Scientist: The target is XisI, a bacterial protein, with this sequence: MDTLTNYRQIIEKILKEYAALPYAYGELERELIIDKSENSYLLLTIGWENKQRVHGCLIHIDIINNQVWIQRDGTEDGITNELVNAGIPKNQIVLAFHPVNVRKHTEYAIGV

The starting binder is a nanobody: QVQLQESGGGLVQPGGSLRLSCAASGFSIDDVMLSWVRQAPGEGREWVSSIFSFTGRKFYAKSVKGRFTIARDNVKNTLYLLMDSLKSDDTAVYYCAKIDYVDSKYEWSWGQGTQVTVSS

Predicted starting complex, target first:
């Protein structure tokens, strides 16, 4: 199994666990969207809460230039450690929700 | 063959404590998300707690947070639910469950359940 296939499997498994988690009451559900190239992964929260429409992205991960780019992480404790513990090296993860000058001071990749 | 067997339920007074066990066979409890779900008489199921694969990150329903603790023992291949400060509203059959992803679908596997009754 090549490295990118392994990353894709890890990302999909973790996102499916978040999607299966019935965390809140109400008319909310999670929808995992994976593009045809398997390079973009979006976990959406969709529904209604107190008569207000809820539609938002909880987690957005891209594979860009063989690196795992975390574009959005709305989880309470962050998804990054889960990806690392599952076997994605820190130097292959880009915290894309931070500007480049912040990324320079982490163990994670700056992005190319 | 995947099997889940719950035990440890019983009758307890309000404010009391119980520890539920779920013995797993046919898979390693580290490899999958495991959950506790309960069902009170005449009601649908209610999610209680989950523990993720890999990291073991724990999640709780608002109604039990701070009172219940999910845990696993990899040596015994057993999932636990430690219940403290029990209330009458906690009376239910408690089930251990795992989720598999098969052909882009969630498949749930359940145990037989264990009865918890909280009454004065």
């Amino acid at each position: 199994m090549d490295t990118l296939t392994n990353y894709r499997q890890i990302i999909e498994k973790i996102l499916k666990e978040y999607a299966a988690l019935p965390y809140a009451y109400g008319e909310l559900e999670r929808e995992l969207i994976i593009d045809k190239s398997e390079n973009s992964y979006l976990l959406l929260t969709i529904g209604w809460e107190n008569k207000q429409r809820v539609h938002g992205c909880l987690i957005h991960i891209d594979i860009i230039n063989n690196q795992v780019w975390i574009q959005r992480d709305g989880t309470e404790d962050g998804i990054t450690n889960e990806l690392v513990n599952a076997g994605i090296p820190k130097n292959q993860i880009v915290l894309a929700f931070h500007p480049v000058n912040v990324r320079k001071h982490t163990e994670y990749a700056i992005g190319v | 063959q995947v099997q889940l067997q719950e035990s440890g339920g019983g009758l307890v007074q309000p404010g009391g404590s119980l520890r539920l066990s779920c013995a797993a066979s046919g898979f390693s409890i580290d490899d999958v998300m495991l959950s506790w779900v309960r069902q009170a008489p005449g009601e649908g199921r209610e999610w209680v707690s989950s523990i993720f694969s890999f990291t073991g990150r724990k999640f709780y329903a608002k109604s039990v947070k701070g009172r219940f603790t999910i845990a696993r023992d990899n040596v015994k291949n057993t999932l636990y639910l430690l219940m403290d400060s029990l209330k009458s509203d906690d009376t239910a059959v408690y089930y251990c469950a795992k989720i598999d992803y098969v052909d882009s679908k969630y498949e749930w596997s359940w145990g037989q359940g264990t009865q918890v009754t909280v009454s004065s």

Where does it sit?

Colleague: Along the target helix carrying Lys13 to Ala20, the loop that follows, and a neighbouring patch around Glu82. Numbering is sequential along each chain, with no antibody scheme. All structures here are computed, so every effect on binding is a prediction rather than a measurement.

Scientist: Take p.Phe52Arg/p.Arg57Lys, in the binder's CDR2. Phe52 rests on target Glu17, Tyr18, Leu21 and Glu82, while Arg57 hydrogen-bonds to target Tyr18 and the Gly78 backbone and salt-bridges to Glu82. Is complex formation favoured or disfavoured?

Colleague: Disfavoured, in the prediction, so the starting design remains the incumbent, our best so far. No reliable pose emerges. Putting a charge in the ring's partly hydrophobic site may be costly, but either edit could be responsible.

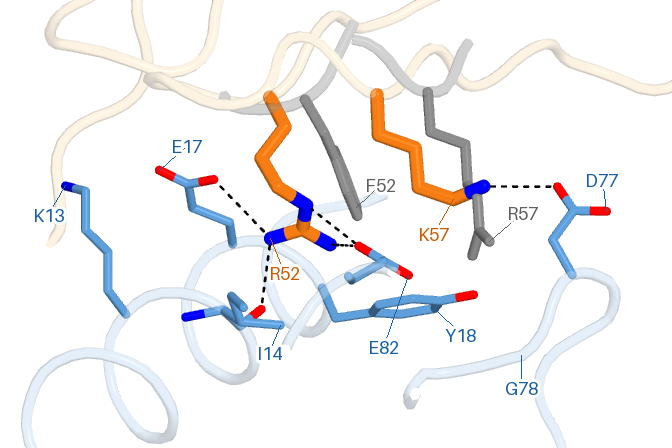
The p.Phe52Arg/p.Arg57Lys edits near target Glu17, Tyr18 and Glu82, with old side chains gray, new ones orange and target residues blue. Here and below, any dashes link polar atoms that lie close in one sampled model; the discussion ignores those that don't recur across predictions.

Scientist: Binder Met33, in CDR1, touches target Glu17, Ala20 and Leu21. With p.Met33His, is binding tightened or loosened?

Colleague: Loosened, by the look of the model. Histidine keeps only Ala20, so here it seems to cover the helix less well than flexible methionine.

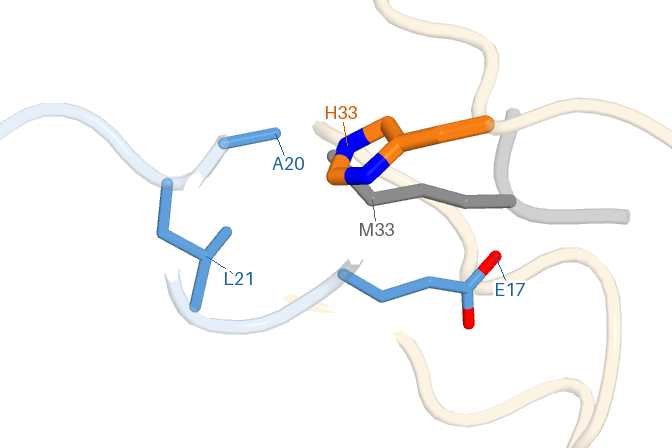
The p.Met33His edit beside target Glu17, Ala20 and Leu21.

Scientist: Binder Thr55 meets target Glu82 and Asn85, Phe59 meets target Leu21 and Tyr23, and CDR3's Tyr101 meets target Lys16. Does p.Thr55Asn/p.Phe59Val/p.Tyr101Gln hurt binding?

Colleague: Yes, it is predicted to. Asn55 hydrogen-bonds to Glu82, but Val59 keeps only Leu21 and Gln101 has no lasting partner. Lost aromatic surface may outweigh the polar gains, though the edits aren't separated.

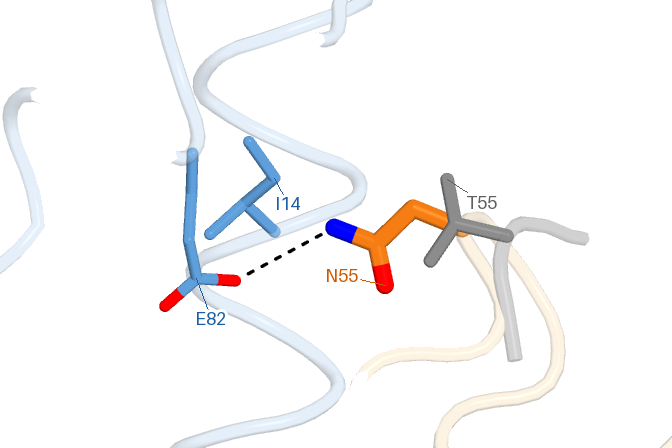
The p.Thr55Asn edit near target Ile14 and Glu82, with the old binder laid onto the new pose.

Scientist: Binder Ser53 hydrogen-bonds to target Glu17, which Phe52 also touches. Is complex formation favoured or disfavoured by p.Phe52Val/p.Ser53Glu?

Colleague: Neither; predicted formation is about the same, and the incumbent stays. Val52 touches only Glu17, and Glu53 brings a like charge close to it. New contacts from binder Phe54 to Glu17, including a backbone hydrogen bond, may compensate.

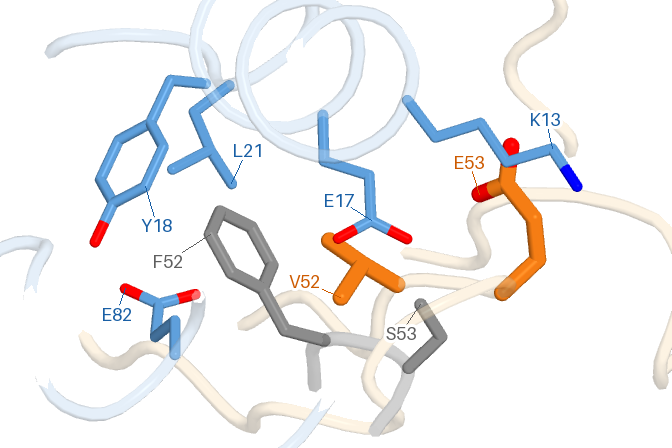
The p.Phe52Val/p.Ser53Glu edits near target Glu17, Tyr18 and Leu21.

Scientist: Binder Met33 and Phe52 both lie against target Glu17 and Leu21. With p.Met33Arg/p.Phe52Leu, is binding tightened or loosened?

Colleague: Greatly loosened, the prediction says. This variant cannot be placed with confidence, so contacts offer no explanation. Adding charge near Leu21 while removing a ring might spoil the hydrophobic fit.

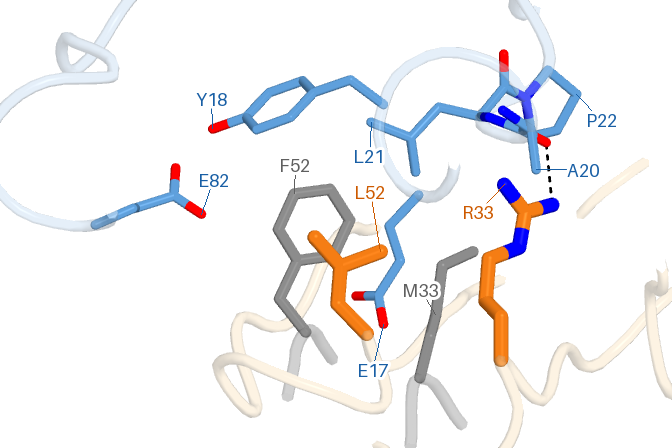
The p.Met33Arg/p.Phe52Leu edits near target Glu17, Ala20 and Leu21.

Scientist: Binder Asp103, in CDR3, has no stable contact with the target. Does p.Asp103Gly hurt binding?

Colleague: No, computed binding is essentially unchanged, and the edit isn't kept. Glycine finds no partner either, suggesting that the acid contributes little.

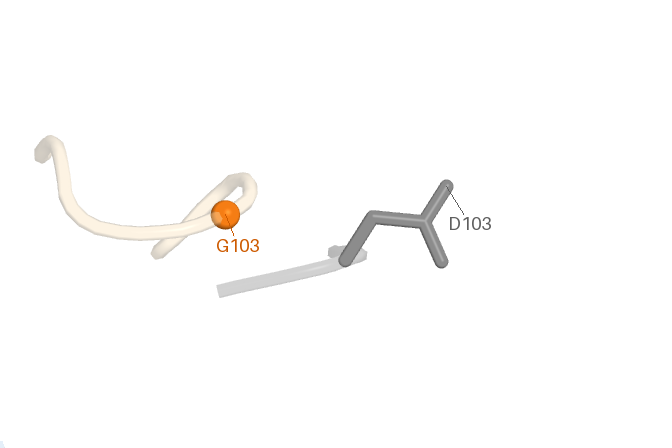
The p.Asp103Gly edit, with no target residue close enough to draw.

Scientist: Binder Tyr101 leans on target Lys16. Is complex formation favoured or disfavoured by p.Tyr101Trp?

Colleague: Neither, in the model. Tryptophan leans on the same lysine. An aromatic face can cover lysine's hydrocarbon stem, and a larger ring apparently adds little.

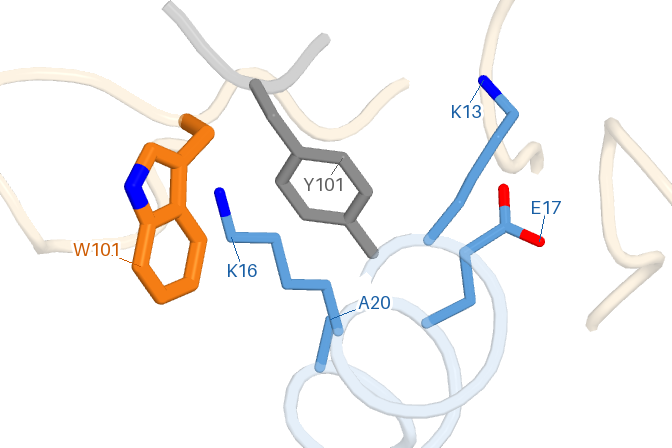
The p.Tyr101Trp edit near target Lys16 and Ala20.

Scientist: Binder Ser50, in CDR2, just grazes target Leu21. With p.Ser50Thr, is binding tightened or loosened?

Colleague: Seemingly neither, as modelled. Threonine, with its extra methyl, makes fuller contact with Leu21, but that doesn't displace the incumbent.

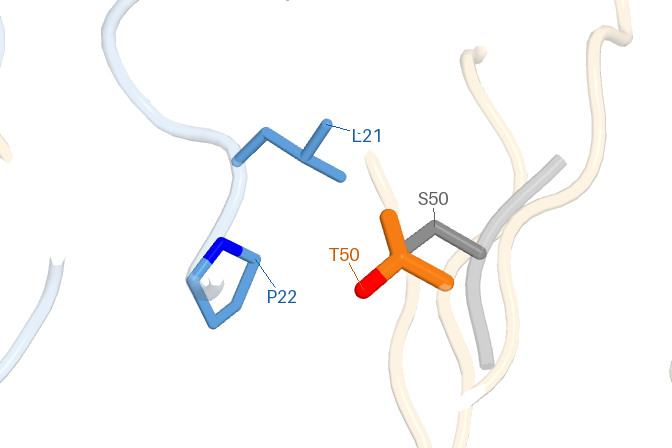
The p.Ser50Thr edit beside target Leu21 and Pro22.

Scientist: Binder Arg57 links to target Tyr18, Gly78 and Glu82, and Tyr101 covers target Lys16. Does p.Arg57Lys/p.Tyr101Phe hurt binding?

Colleague: No, predicted binding is about level. Lys57 loses the Tyr18 and Gly78 hydrogen bonds but salt-bridges to target Asp77 and Glu82, while Phe101 still covers Lys16. A positive charge and a ring seem sufficient, which points to p.Phe52Arg as the likelier problem in the first variant.

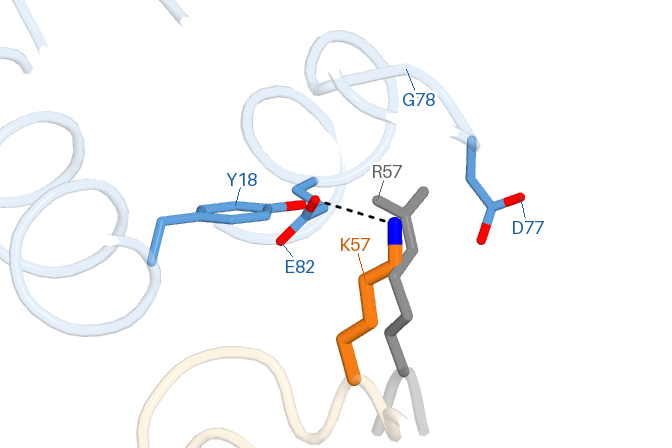
The p.Arg57Lys edit near target Tyr18, Asp77, Gly78 and Glu82.

Scientist: Binder Val32, in CDR1, brushes target Glu17, beside the Phe52 site, and Tyr101 is still on target Lys16. Is complex formation favoured or disfavoured by p.Val32Phe/p.Phe52Tyr/p.Tyr101Pro?

Colleague: Strongly disfavoured, in the prediction, with no dependable pose. Extra bulk at 32, a hydroxyl at 52 or proline's constraint on CDR3 could each be responsible.

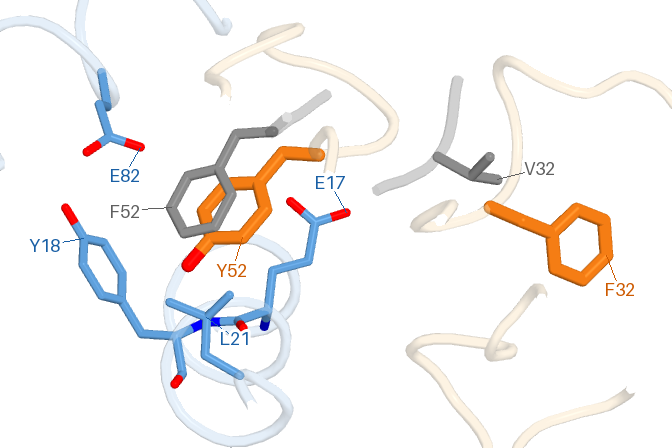
The p.Val32Phe/p.Phe52Tyr edits near target Glu17, Tyr18, Leu21 and Glu82.

Scientist: Binder Ser53 still hydrogen-bonds to target Glu17. With p.Ser53Gly, is binding tightened or loosened?

Colleague: Tightened, by the look of the model, and this becomes the incumbent. The backbones of binder Gly53 and Phe54 now hydrogen-bond to Glu17. Phe54 also reaches target Ile10, and Thr55 target Ile14. Glycine may let the loop settle against the helix, though similar contacts appear in variants with no gain, so they aren't the whole explanation.

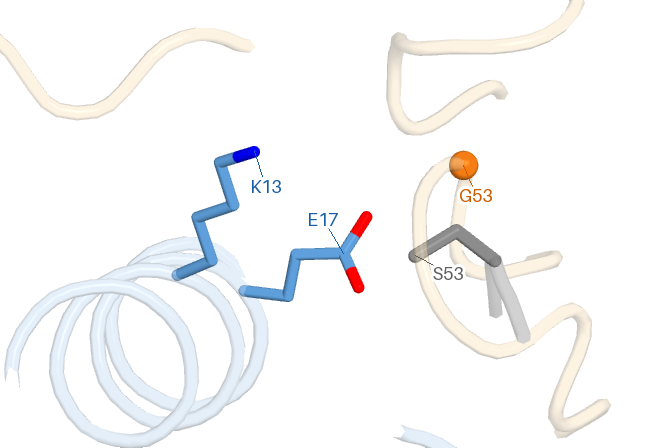
The p.Ser53Gly edit beside target Lys13 and Glu17.

Scientist: In this incumbent, binder Met33 touches target Ala20 and Leu21. Does p.Met33His hurt binding here?

Colleague: Yes, it hurts predicted binding. Histidine touches target Glu17 and Ala20 but gives up Leu21, and binder Ile99 loses target Pro22. Reduced hydrophobic contact may be the cost in this setting.

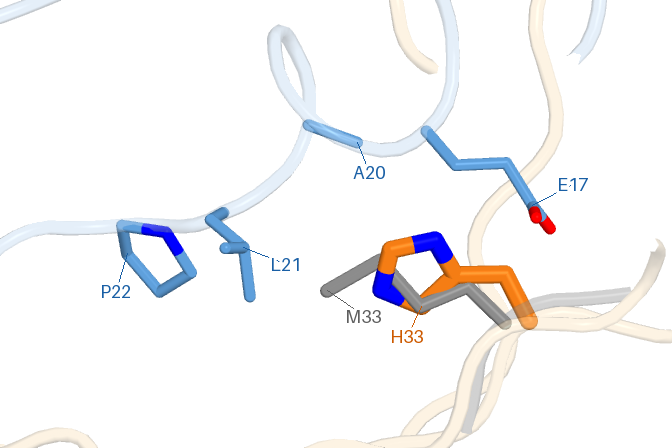
The p.Met33His edit near target Glu17, Ala20, Leu21 and Pro22.

Scientist: In CDR3, binder Asp103 and Ser104 lack steady partners. Tyr106 lies on target Ala19 and Ala20 and hydrogen-bonds to the backbones of target Ala19 and Arg30. Is complex formation favoured or disfavoured by p.Asp103Gly/p.Ser104Thr/p.Tyr106His?

Colleague: Favoured, as computed, and all three edits carry forward. Gly103 skims target Lys16, Thr104 has no settled contact, and His106 keeps only Ala20. Binder Met33 regains target Glu17. These contacts don't readily explain the gain; a change in the loop's preferred shape might.

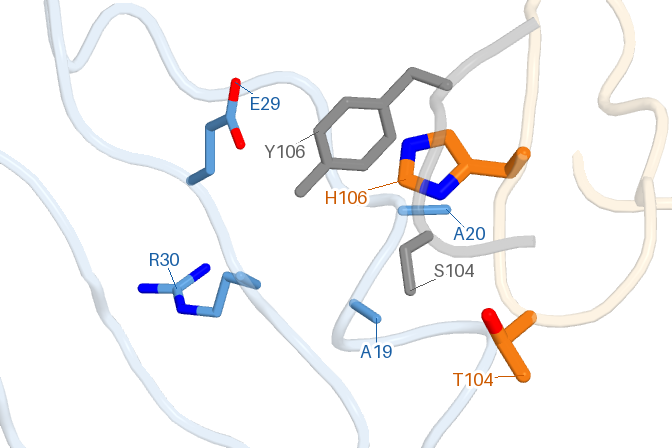
The p.Ser104Thr/p.Tyr106His edits near target Ala19, Ala20, Glu29 and Arg30.

Scientist: Binder Met33 now meets target Glu17, Ala20 and Leu21, while Ile99, in CDR3, only grazes Ala20. With p.Met33His/p.Ile99Ala, is binding tightened or loosened?

Colleague: Tightened, according to the prediction, giving a new incumbent. His33 touches Glu17 and Ala20, Ala99 still grazes Ala20, and binder Tyr101 gains contact with it. Histidine alone lost twice, so perhaps the smaller residue at 99 makes room for it. But CDR3 has also changed since then, and the alanine edit might help by itself.

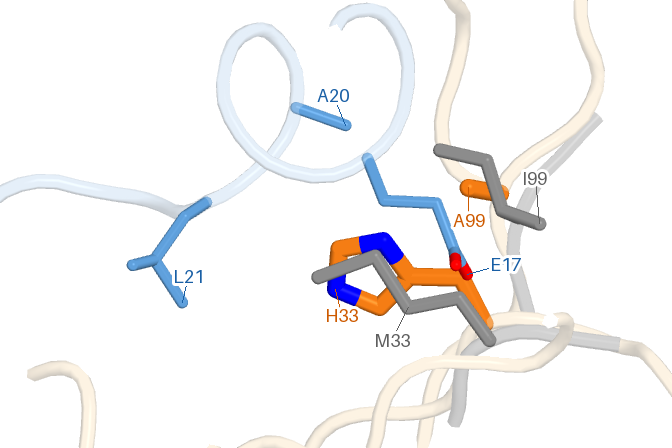
The p.Met33His/p.Ile99Ala edits beside target Glu17, Ala20 and Leu21.

Scientist: Binder Phe52 covers target Glu17, Tyr18 and Leu21, Phe54 nestles among target Ile10, Lys13, Ile14 and Ala86, and His106 touches target Ala20. Does p.Phe52His/p.Phe54Arg/p.His106Tyr hurt binding?

Colleague: Yes, severely, in the prediction, and no trustworthy pose remains. Replacing both phenylalanines with polar side chains probably suits this largely hydrophobic surface poorly, though no single edit can be blamed.

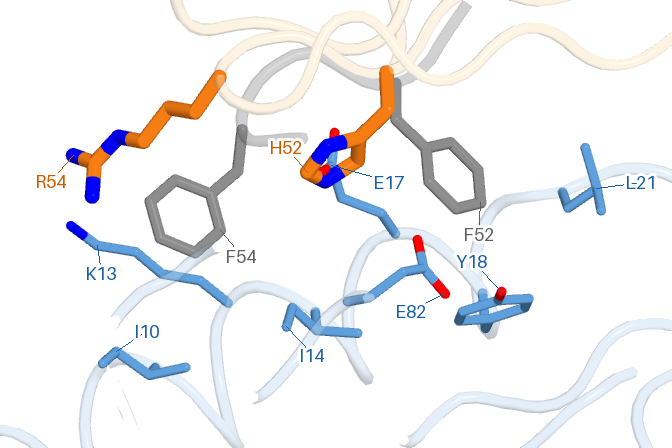
The p.Phe52His/p.Phe54Arg edits near target Ile10, Ile14, Tyr18 and Leu21, with the variant laid onto the earlier design's pose.

Scientist: Binder Val102, in CDR3, makes no persistent target contact. Is complex formation favoured or disfavoured by p.Val102Tyr?

Colleague: Neither; modelled formation is essentially unaffected, so valine stays. Tyrosine doesn't engage the target either, which probably leaves its added surface unused.

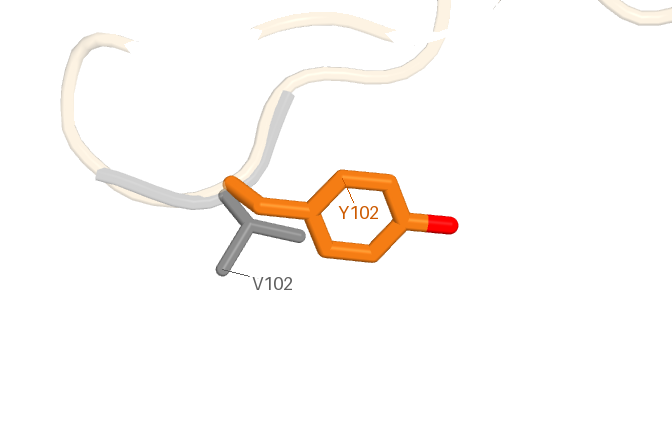
The p.Val102Tyr edit, with no target residue near enough to show.

Scientist: Binder Phe52 sits on target Glu17, Tyr18 and Leu21, and His106 on target Ala20. With p.Phe52Tyr/p.His106Tyr, is binding tightened or loosened?

Colleague: Much loosened, by the look of the prediction, with no clear pose to inspect. Earlier incumbents accommodate Tyr106, so suspicion falls on the hydroxyl at 52, which may lack room or a hydrogen-bond partner.

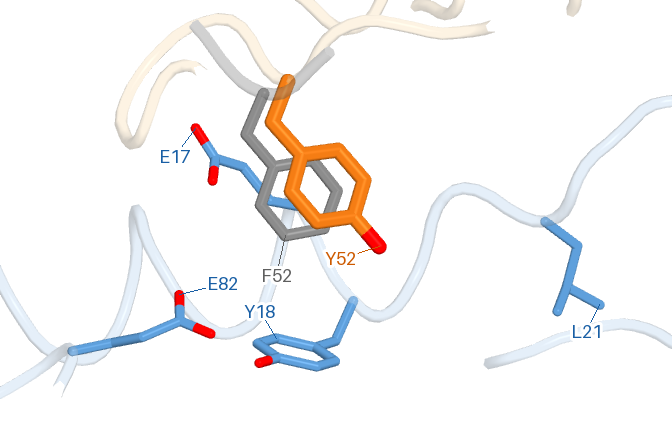
The p.Phe52Tyr edit near target Glu17, Tyr18, Leu21 and Glu82.

Scientist: In the incumbent, binder Thr104 now touches target Leu32 and Ile34, on a strand, and hydrogen-bonds to that leucine's backbone. Binder Phe52 and His106 sit as before. Does p.Phe52Tyr/p.Thr104Ala/p.His106Trp hurt binding?

Colleague: Yes, a large loss is predicted, and the binder's placement is uncertain. Alanine lacks threonine's hydroxyl and tryptophan adds bulk, so either could matter. Still, every variant containing Tyr52 fares far worse, although that edit never appears alone.

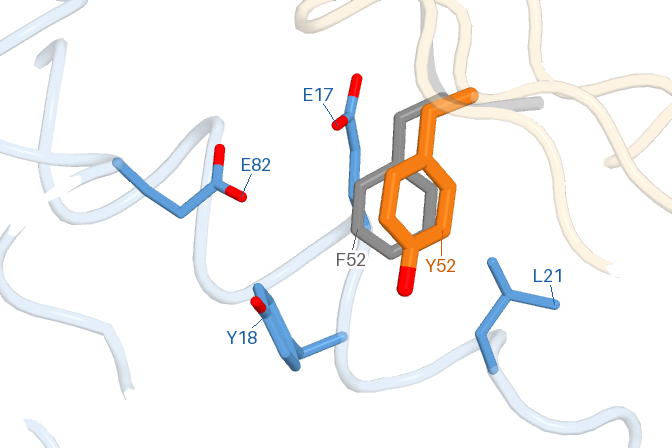
The p.Phe52Tyr edit of this variant beside target Glu17, Tyr18, Leu21 and Glu82.

Scientist: Which design is best overall?

Colleague: The one carrying p.Met33His/p.Ser53Gly/p.Ile99Ala/p.Asp103Gly/p.Ser104Thr/p.Tyr106His. Its predicted binding is far better than the start's, and its interface is modelled with confidence. Its sequence is: QVQLQESGGGLVQPGGSLRLSCAASGFSIDDVHLSWVRQAPGEGREWVSSIFGFTGRKFYAKSVKGRFTIARDNVKNTLYLLMDSLKSDDTAVYYCAKADYVGTKHEWSWGQGTQVTVSS

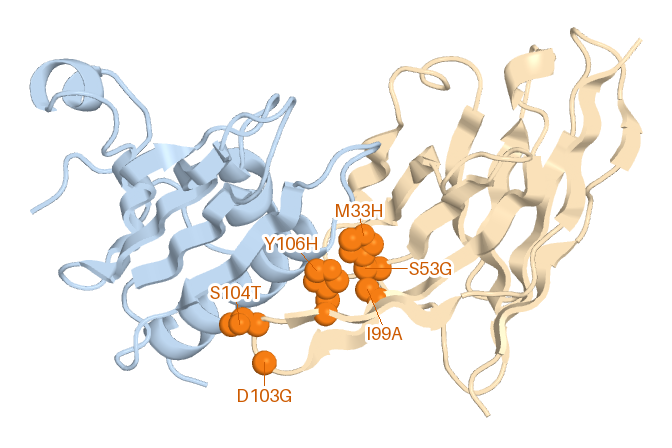
The whole final complex, with the target pale blue, the binder pale orange and side chains that differ from the start as orange spheres.

Scientist: So what does this target want from a binder?

Colleague: The predictions favour a hydrophobic CDR2 centre, with binder Phe52 and Phe59 on target Tyr18 and Leu21, and Phe54 against target Ile10 and Ile14. They favour glycine at binder position 53, where the backbone bonds to target Glu17, and accept arginine or lysine at 57, facing target Asp77 and Glu82. In the final model, framework Trp47 and Glu46 also hold the target loop from Leu21 to Tyr25.

In the binder's CDR3, any of the aromatic rings tried at 101 suits target Lys16. Gly103, Thr104 and His106 are favoured as a set, with the threonine eventually reaching the target strand. Binder His33 is favoured only alongside Ala99 and that revised loop.

The predictions argue against His33 alone, and against combinations that strip the rings from 59 and 101 or put arginine at 33 or 54. Binder position 52 calls for most care: valine is tolerated in one pairing, but every variant with arginine, leucine, histidine or tyrosine there is predicted to bind worse.